Engineer: The target is an HTH-type transcriptional regulator from the FCB group of bacteria, possibly one domain of it, and the binder is a 122-residue nanobody.

Target sequence: MELQAAKQKFIQSWGALGSSWGINRTMAQIHALLLVAPDPLSADEIMEELQISRGNANMNIRALIDWGLLFKTLKTGDRKEYFIAEKDMWEVMKCIITQRKKRELEPMLKVLDEISAVDGNAPEDQEFEKVIQDIKLFSSKADASLDTLLKADSNWFIGTFLKMIR

Starting nanobody: QVQLVETGGGLVQAGGSLRLSCAASGNISKFFEMGWYRQAPGKQRELVAAIIQPNYLDYADSVQGRFTISRDNAKNAVYLQMNSLTPEDTAVYFCNARRRAEGEPGKVEEYWGQGTQVTVSS

Where is the site?

Analyst: It centres on the target's strand residues F71, K72, T73 and I84, with loops carrying D39, P40, L74 to T76 and E86, and helices alongside. Numbering is sequential along each chain, not by an antibody scheme. All structures and effects here are computed, not measured, from comparisons of predicted interfaces. Each variant is compared with the parent sequence, the best design up to that point.

Engineer: Take R98W with G106R, both in the binder's CDR3. Is predicted binding up, down or flat?

Analyst: Down. In the parent, R98 hydrogen-bonds to the backbone of target K72, and G106 lies at the edge of target I65, W67 and G68. The variant has no reliable placement. Losing the arginine's bond or adding bulk at the glycine could be responsible.

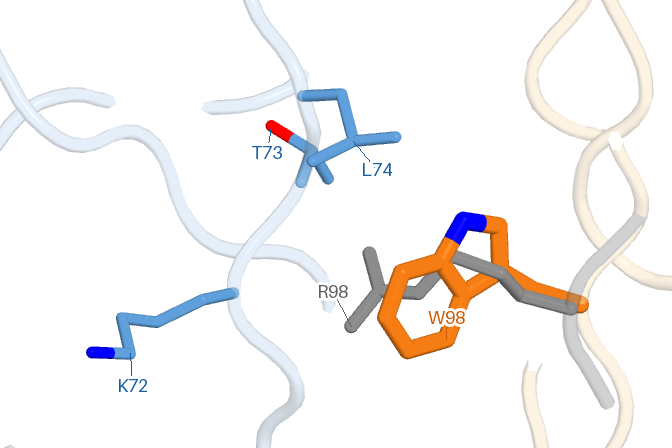
R98W overlaid on the parent's pose, with the old side chain gray, the new one orange and target K72, T73 and L74 blue. Here and below, any dashes link polar atoms that lie close in one sampled model; only those that persist from model to model count as bonds in the text.

Engineer: Is the modelled interaction likely to be reinforced by Y56R in CDR2?

Analyst: No, likely undermined. The binder's Y56 rests against target D39 and P40 and hydrogen-bonds to K75. With arginine, the complex becomes uncertain. It could in principle pair with D39, but it gives up the ring and brings positive charge near K75.

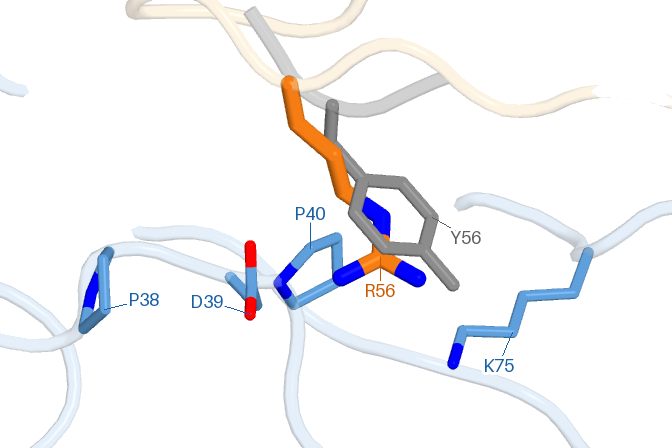
Y56R beside target D39, P40 and K75.

Engineer: Categorise R98Y: expected to be affinity-enhancing, affinity-reducing or affinity-neutral?

Analyst: Affinity-reducing, as predicted in this parent. Tyrosine replaces the arginine that bonds to the target's K72 backbone, and no dependable arrangement emerges to show what it does instead.

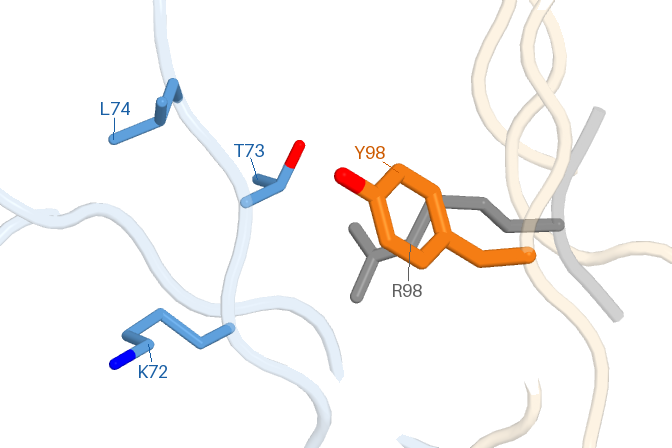
R98Y beside target K72, T73 and L74.

Engineer: How would predicted binding shift if the binder took on Y56L?

Analyst: It would likely weaken. Leucine is hydrophobic enough for target P40, but has neither a flat ring nor a hydroxyl for K75, and the docking is unresolved. Hydrophobicity alone seems insufficient here.

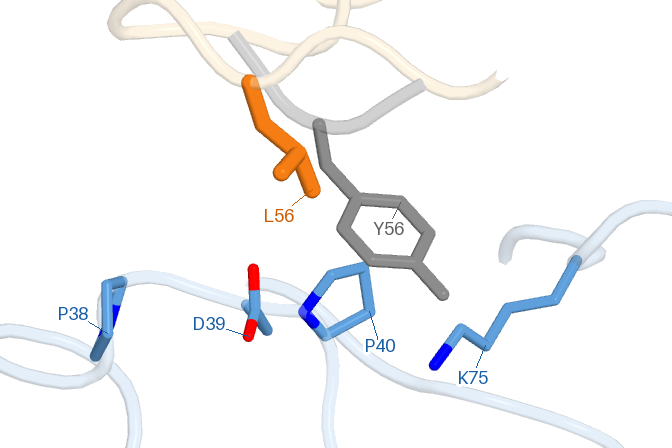
Y56L beside target D39, P40 and K75.

Engineer: With D58K in CDR2, is the variant predicted to bind weaker than the parent sequence, or stronger?

Analyst: Weaker, by prediction. The binder's D58 touches target K75 and hydrogen-bonds to both the backbone and side chain of T76. The lysine variant finds no clear position, plausibly because it cannot accept those bonds and sets like charge beside K75.

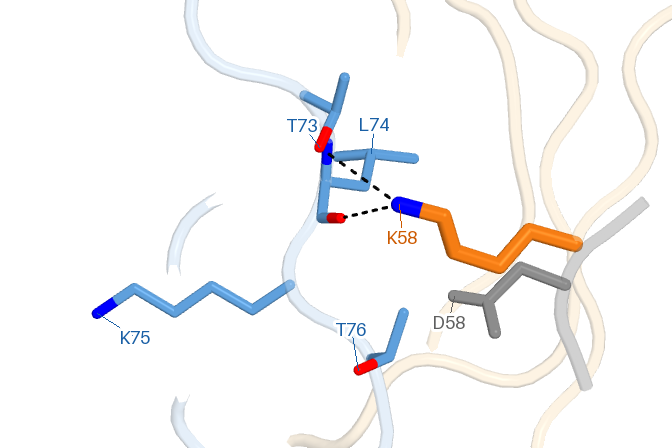
D58K beside target L74, K75 and T76.

Engineer: Predicted binding after E33Q in CDR1: up, down or flat?

Analyst: Up, by a large margin. The binder's E33 only grazes target K72, T73 and L74, whereas Q33 settles against L74 and hydrogen-bonds to its backbone. Glutamine keeps the length, drops the charge and adds a donor, which probably suits an exposed strand edge. This variant becomes the parent sequence.

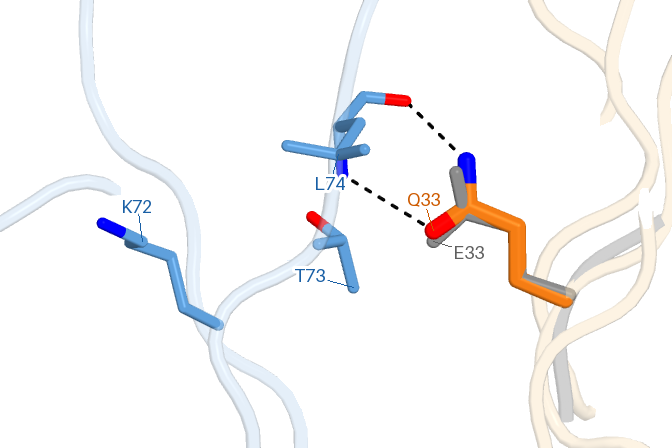
E33Q beside target K72, T73 and L74.

Engineer: Is the modelled interaction likely to be reinforced by Y56R together with Y59F, both in CDR2?

Analyst: No, likely undermined severely, with no trustworthy complex. The parent's Y56 contacts target D39, P40 and K75, while Y59 bonds to target T76 through its own backbone, which phenylalanine retains. Y56R is the likelier cause, having already hurt alone.

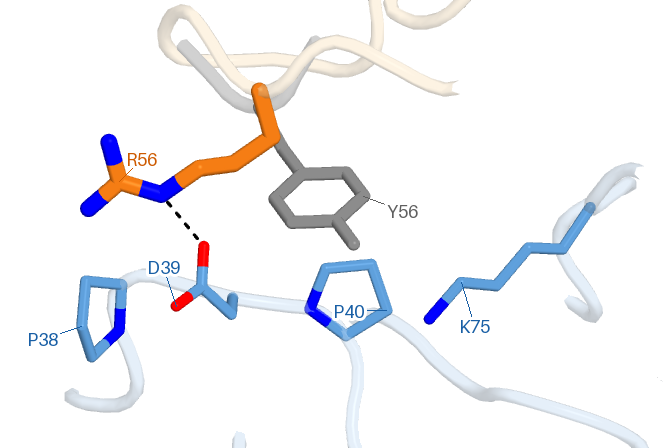
Y56R beside target D39, P40 and K75.

Engineer: Categorise the expected effect on affinity of F32P in CDR1 with P105K and E110L in CDR3.

Analyst: Strongly affinity-reducing, by prediction. In the parent, F32 covers target F71 and I84, P105 leans on K94 and C95, and E110 skims L74. The variant cannot be placed with confidence. Proline removes an aromatic ring and restricts the backbone, and lysine adds charge near K94, but their shares are unknown.

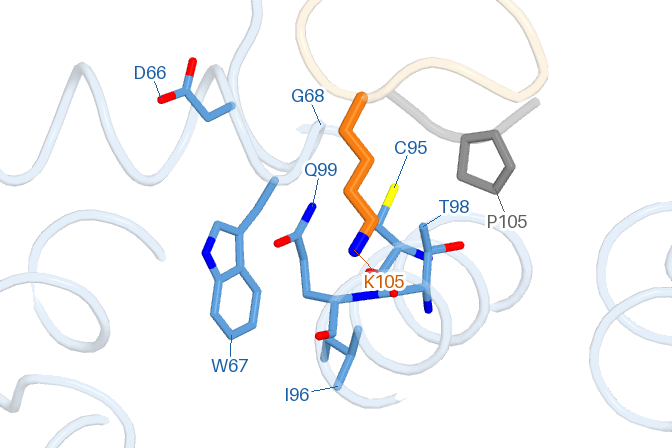
P105K overlaid on the parent's pose, near target W67, C95 and T98.

Engineer: How would predicted binding shift with R100K in CDR3?

Analyst: It would probably not shift. The binder's R100 touches target E86 and E91, forming a salt bridge with E86. K100 bridges both and contacts F71, and binder G106 gains a backbone hydrogen bond to target I65. Either positive side chain seems to serve this acidic patch. The parent keeps arginine.

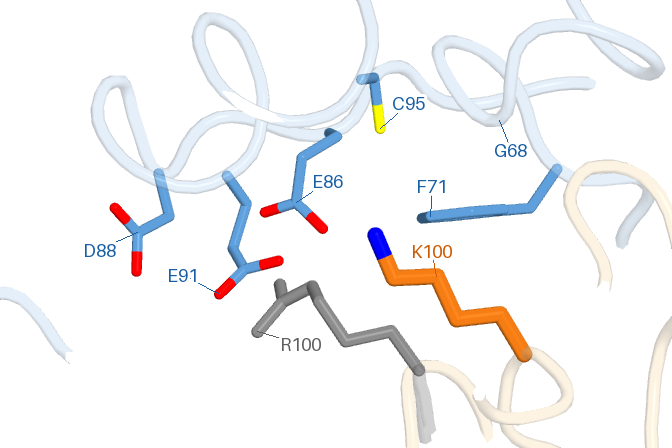
R100K beside target F71, E86 and E91.

Engineer: Is a variant with R98Y and P105A expected to bind weaker than the parent sequence, or stronger?

Analyst: Stronger, as modelled, and both mutations carry forward. Y98 lies against target L74, as R98 does in this parent. A105 leaves the proline's contacts with K94 and C95 and sits loosely near D66 to G68, while binder R100 gains a hydrogen bond to the target's G68 backbone. CDR3 may be resettling. R98Y alone hurt before Q33 was present, so its effect appears to depend on context, and neither mutation can take sole credit.

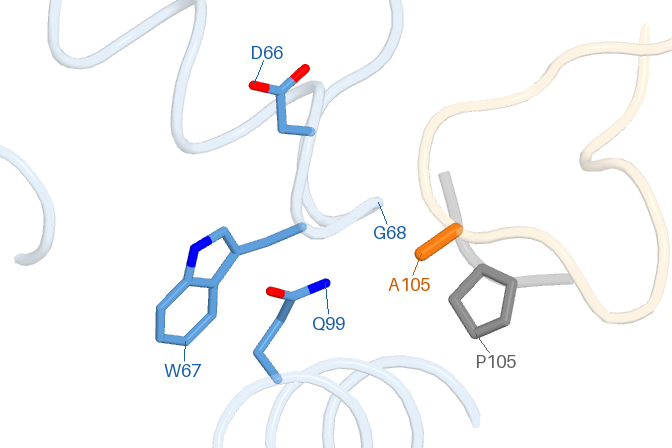
P105A near target D66, W67, G68 and Q99, with the old binder overlaid on the new pose.

Engineer: Predicted binding after F32Y, R100I and, in CDR2, I52P: up, down or flat?

Analyst: Far down. Y32 keeps target F71 and I84 but loses T73. P52 only brushes P40, T73 and I84, which isoleucine contacts well. I100 retains F71 but loses the G68 hydrogen bond and the salt bridges to E86 and E91. Binder Q33 and L47 gain contacts, while Y56 and D58 loosen against target K75. The losses at 52 and 100 look most damaging, though neither is isolated.

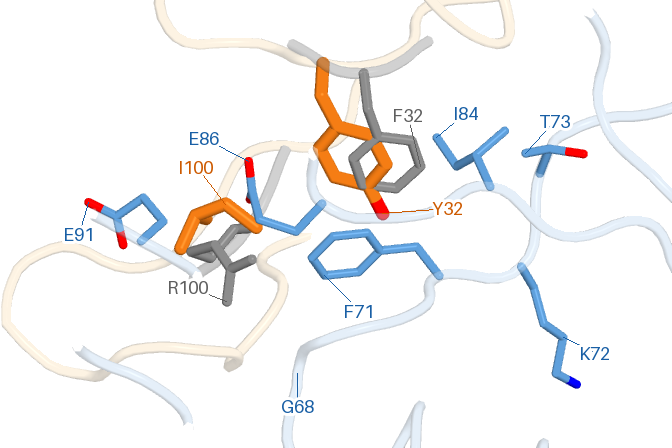
R100I and F32Y beside target F71, T73, I84, E86 and E91.

Engineer: Is the modelled interaction likely to be reinforced by R100Y with G106M?

Analyst: No, likely undermined badly, and the binder's position is uncertain. Tyrosine cannot make R100's salt bridges with target E86 and E91. Methionine also adds bulk where the binder's G106 passes target I65, D66 and G68. Either could matter.

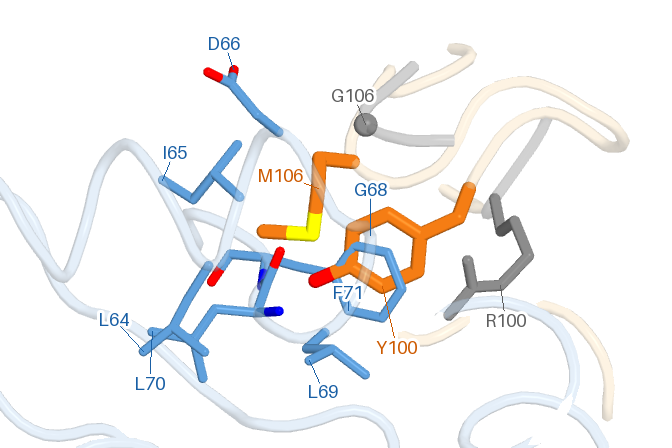
R100Y and G106M overlaid on the parent's pose, near target I65, D66, G68 and F71.

Engineer: Categorise the expected effect on affinity of Y59L.

Analyst: Affinity-neutral, as modelled. L59 makes the same backbone hydrogen bond to target T76 as Y59, which probably explains why the ring is dispensable. Binder R100 loses some contact with target E86, at no evident cost. The parent stays as it is.

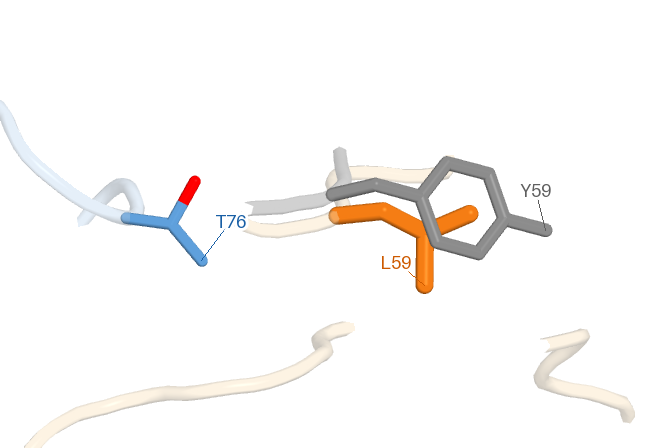
Y59L beside target T76.

Engineer: How would predicted binding shift with F32S, R100N and A105V?

Analyst: It would likely weaken sharply, and no convincing complex forms in the prediction. Serine removes the ring covering target F71, T73 and I84, asparagine removes the charge facing E86 and E91, and valine enlarges a residue that hardly meets the target. The first two are the more plausible causes.

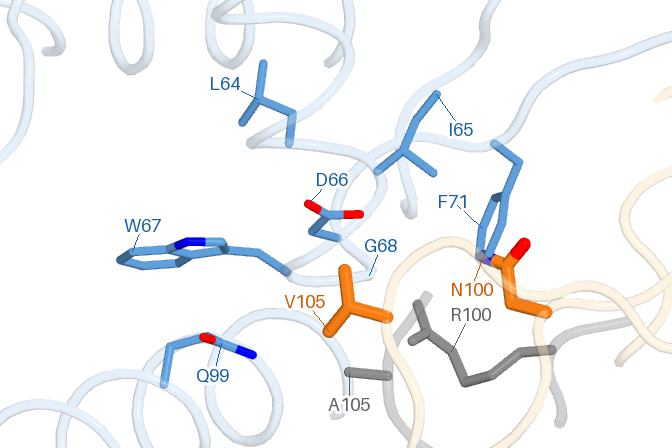
R100N and A105V overlaid on the parent's pose, near target D66, W67, G68 and F71.

Engineer: Is a variant with F32I and D58L predicted to bind weaker than the parent sequence, or stronger?

Analyst: Much weaker, by prediction, with the docking left in doubt. Isoleucine offers target F71, T73 and I84 a branched side chain in place of a flat ring. Leucine resembles D58 in shape but cannot accept its hydrogen bonds from target T76. The two effects cannot be separated.

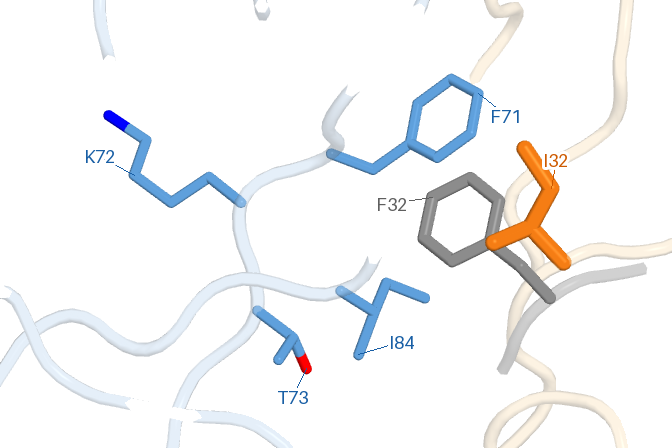
F32I beside target F71, T73 and I84.

Engineer: Predicted binding after Y56W: up, down or flat?

Analyst: Down, steeply. W56 still meets target P40, but loses tyrosine's contacts with D39 and K75, including the hydrogen bond. Taken with arginine and leucine, this suggests that the position needs both tyrosine's ring and its hydroxyl.

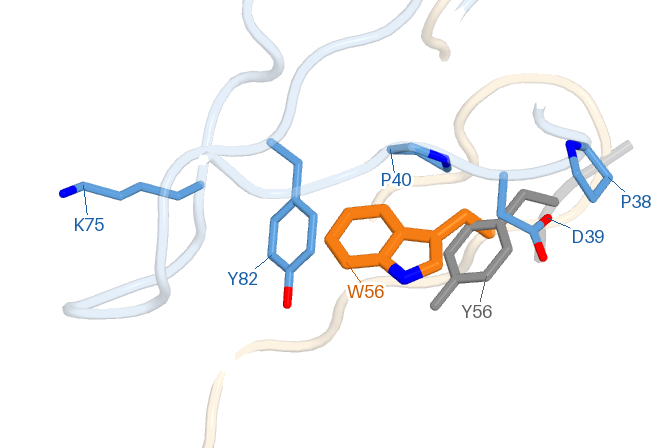
Y56W beside target D39, P40, K75 and Y82.

Engineer: Is the modelled interaction likely to be reinforced by I52F?

Analyst: No, likely undermined considerably. F52 keeps target P40 and T73 but loses I84. Binder Q33 trades its L74 backbone bond for one to T73, Y98 loses L74, and framework L47 loses K75, although R100 gains contact with E91. The larger ring probably disturbs the fit along the strand.

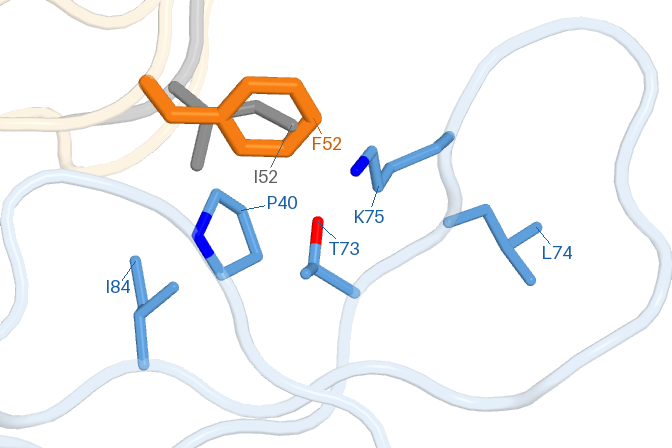
I52F beside target P40, T73, L74 and I84.

Engineer: Categorise the expected effect on affinity of F32Y, A105P and, in CDR2, Q53G.

Analyst: Affinity-enhancing, by prediction, and all three are kept. Y32 holds phenylalanine's contacts with target F71, T73 and I84, and G53, like glutamine, is only marginally near I84. The restored P105 rests on target T98, and binder V108 reaches F71, while R100 loses some contact with E86. Proline may steady CDR3, but no mutation is isolated. Tyrosine's fit here suggests that the earlier loss with F32Y comes mainly from I52P or R100I.

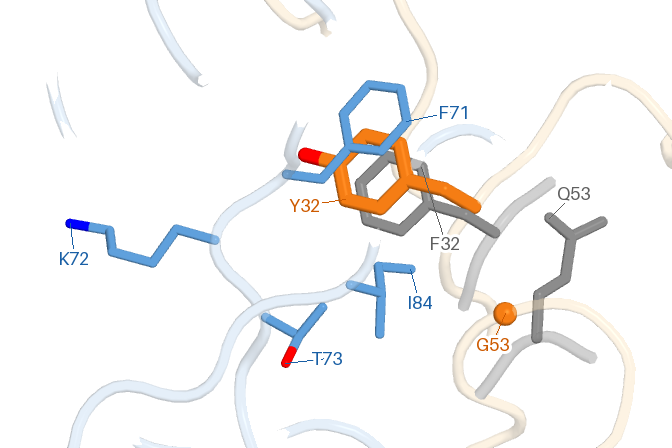
F32Y and Q53G beside target F71, T73 and I84.

Engineer: Which design is best overall?

Analyst: That last variant, which differs from the start by F32Y, E33Q, Q53G and R98Y. Its interface is confidently modelled, and its predicted binding is far better than the starting nanobody's.

Final sequence: QVQLVETGGGLVQAGGSLRLSCAASGNISKFYQMGWYRQAPGKQRELVAAIIGPNYLDYADSVQGRFTISRDNAKNAVYLQMNSLTPEDTAVYFCNAYRRAEGEPGKVEEYWGQGTQVTVSS

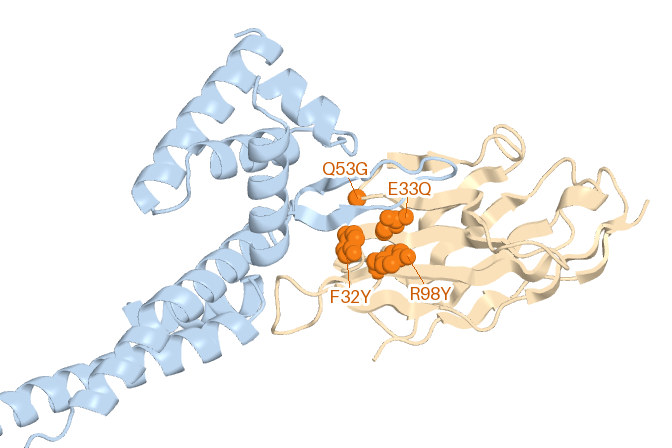
The final complex, with the target pale blue, the binder pale orange and side chains that differ from the start as orange spheres.

Engineer: What does this target want from a binder?

Analyst: The predictions favor an aromatic ring at binder position 32 over target F71, T73 and I84, glutamine at 33 bonding to the L74 backbone, and isoleucine at 52 between P40, T73 and I84. The target's K75 and T76 are held by tyrosine at 56 and aspartate at 58, supported by L47 and the backbone at 59 and 60. Position 100 suits a positive side chain facing E86, with P105 and V108 adding hydrophobic contact nearby. Position 59 tolerates leucine, and tyrosine at 98 depends on context.

The predictions disfavor glutamate at 33, phenylalanine at 52, arginine, leucine or tryptophan at 56, and lysine at 58. Losing the ring at 32 or the charge at 100, proline at 52, leucine at 58 and bulk at 106 also look best avoided, though that evidence comes only from combined mutations.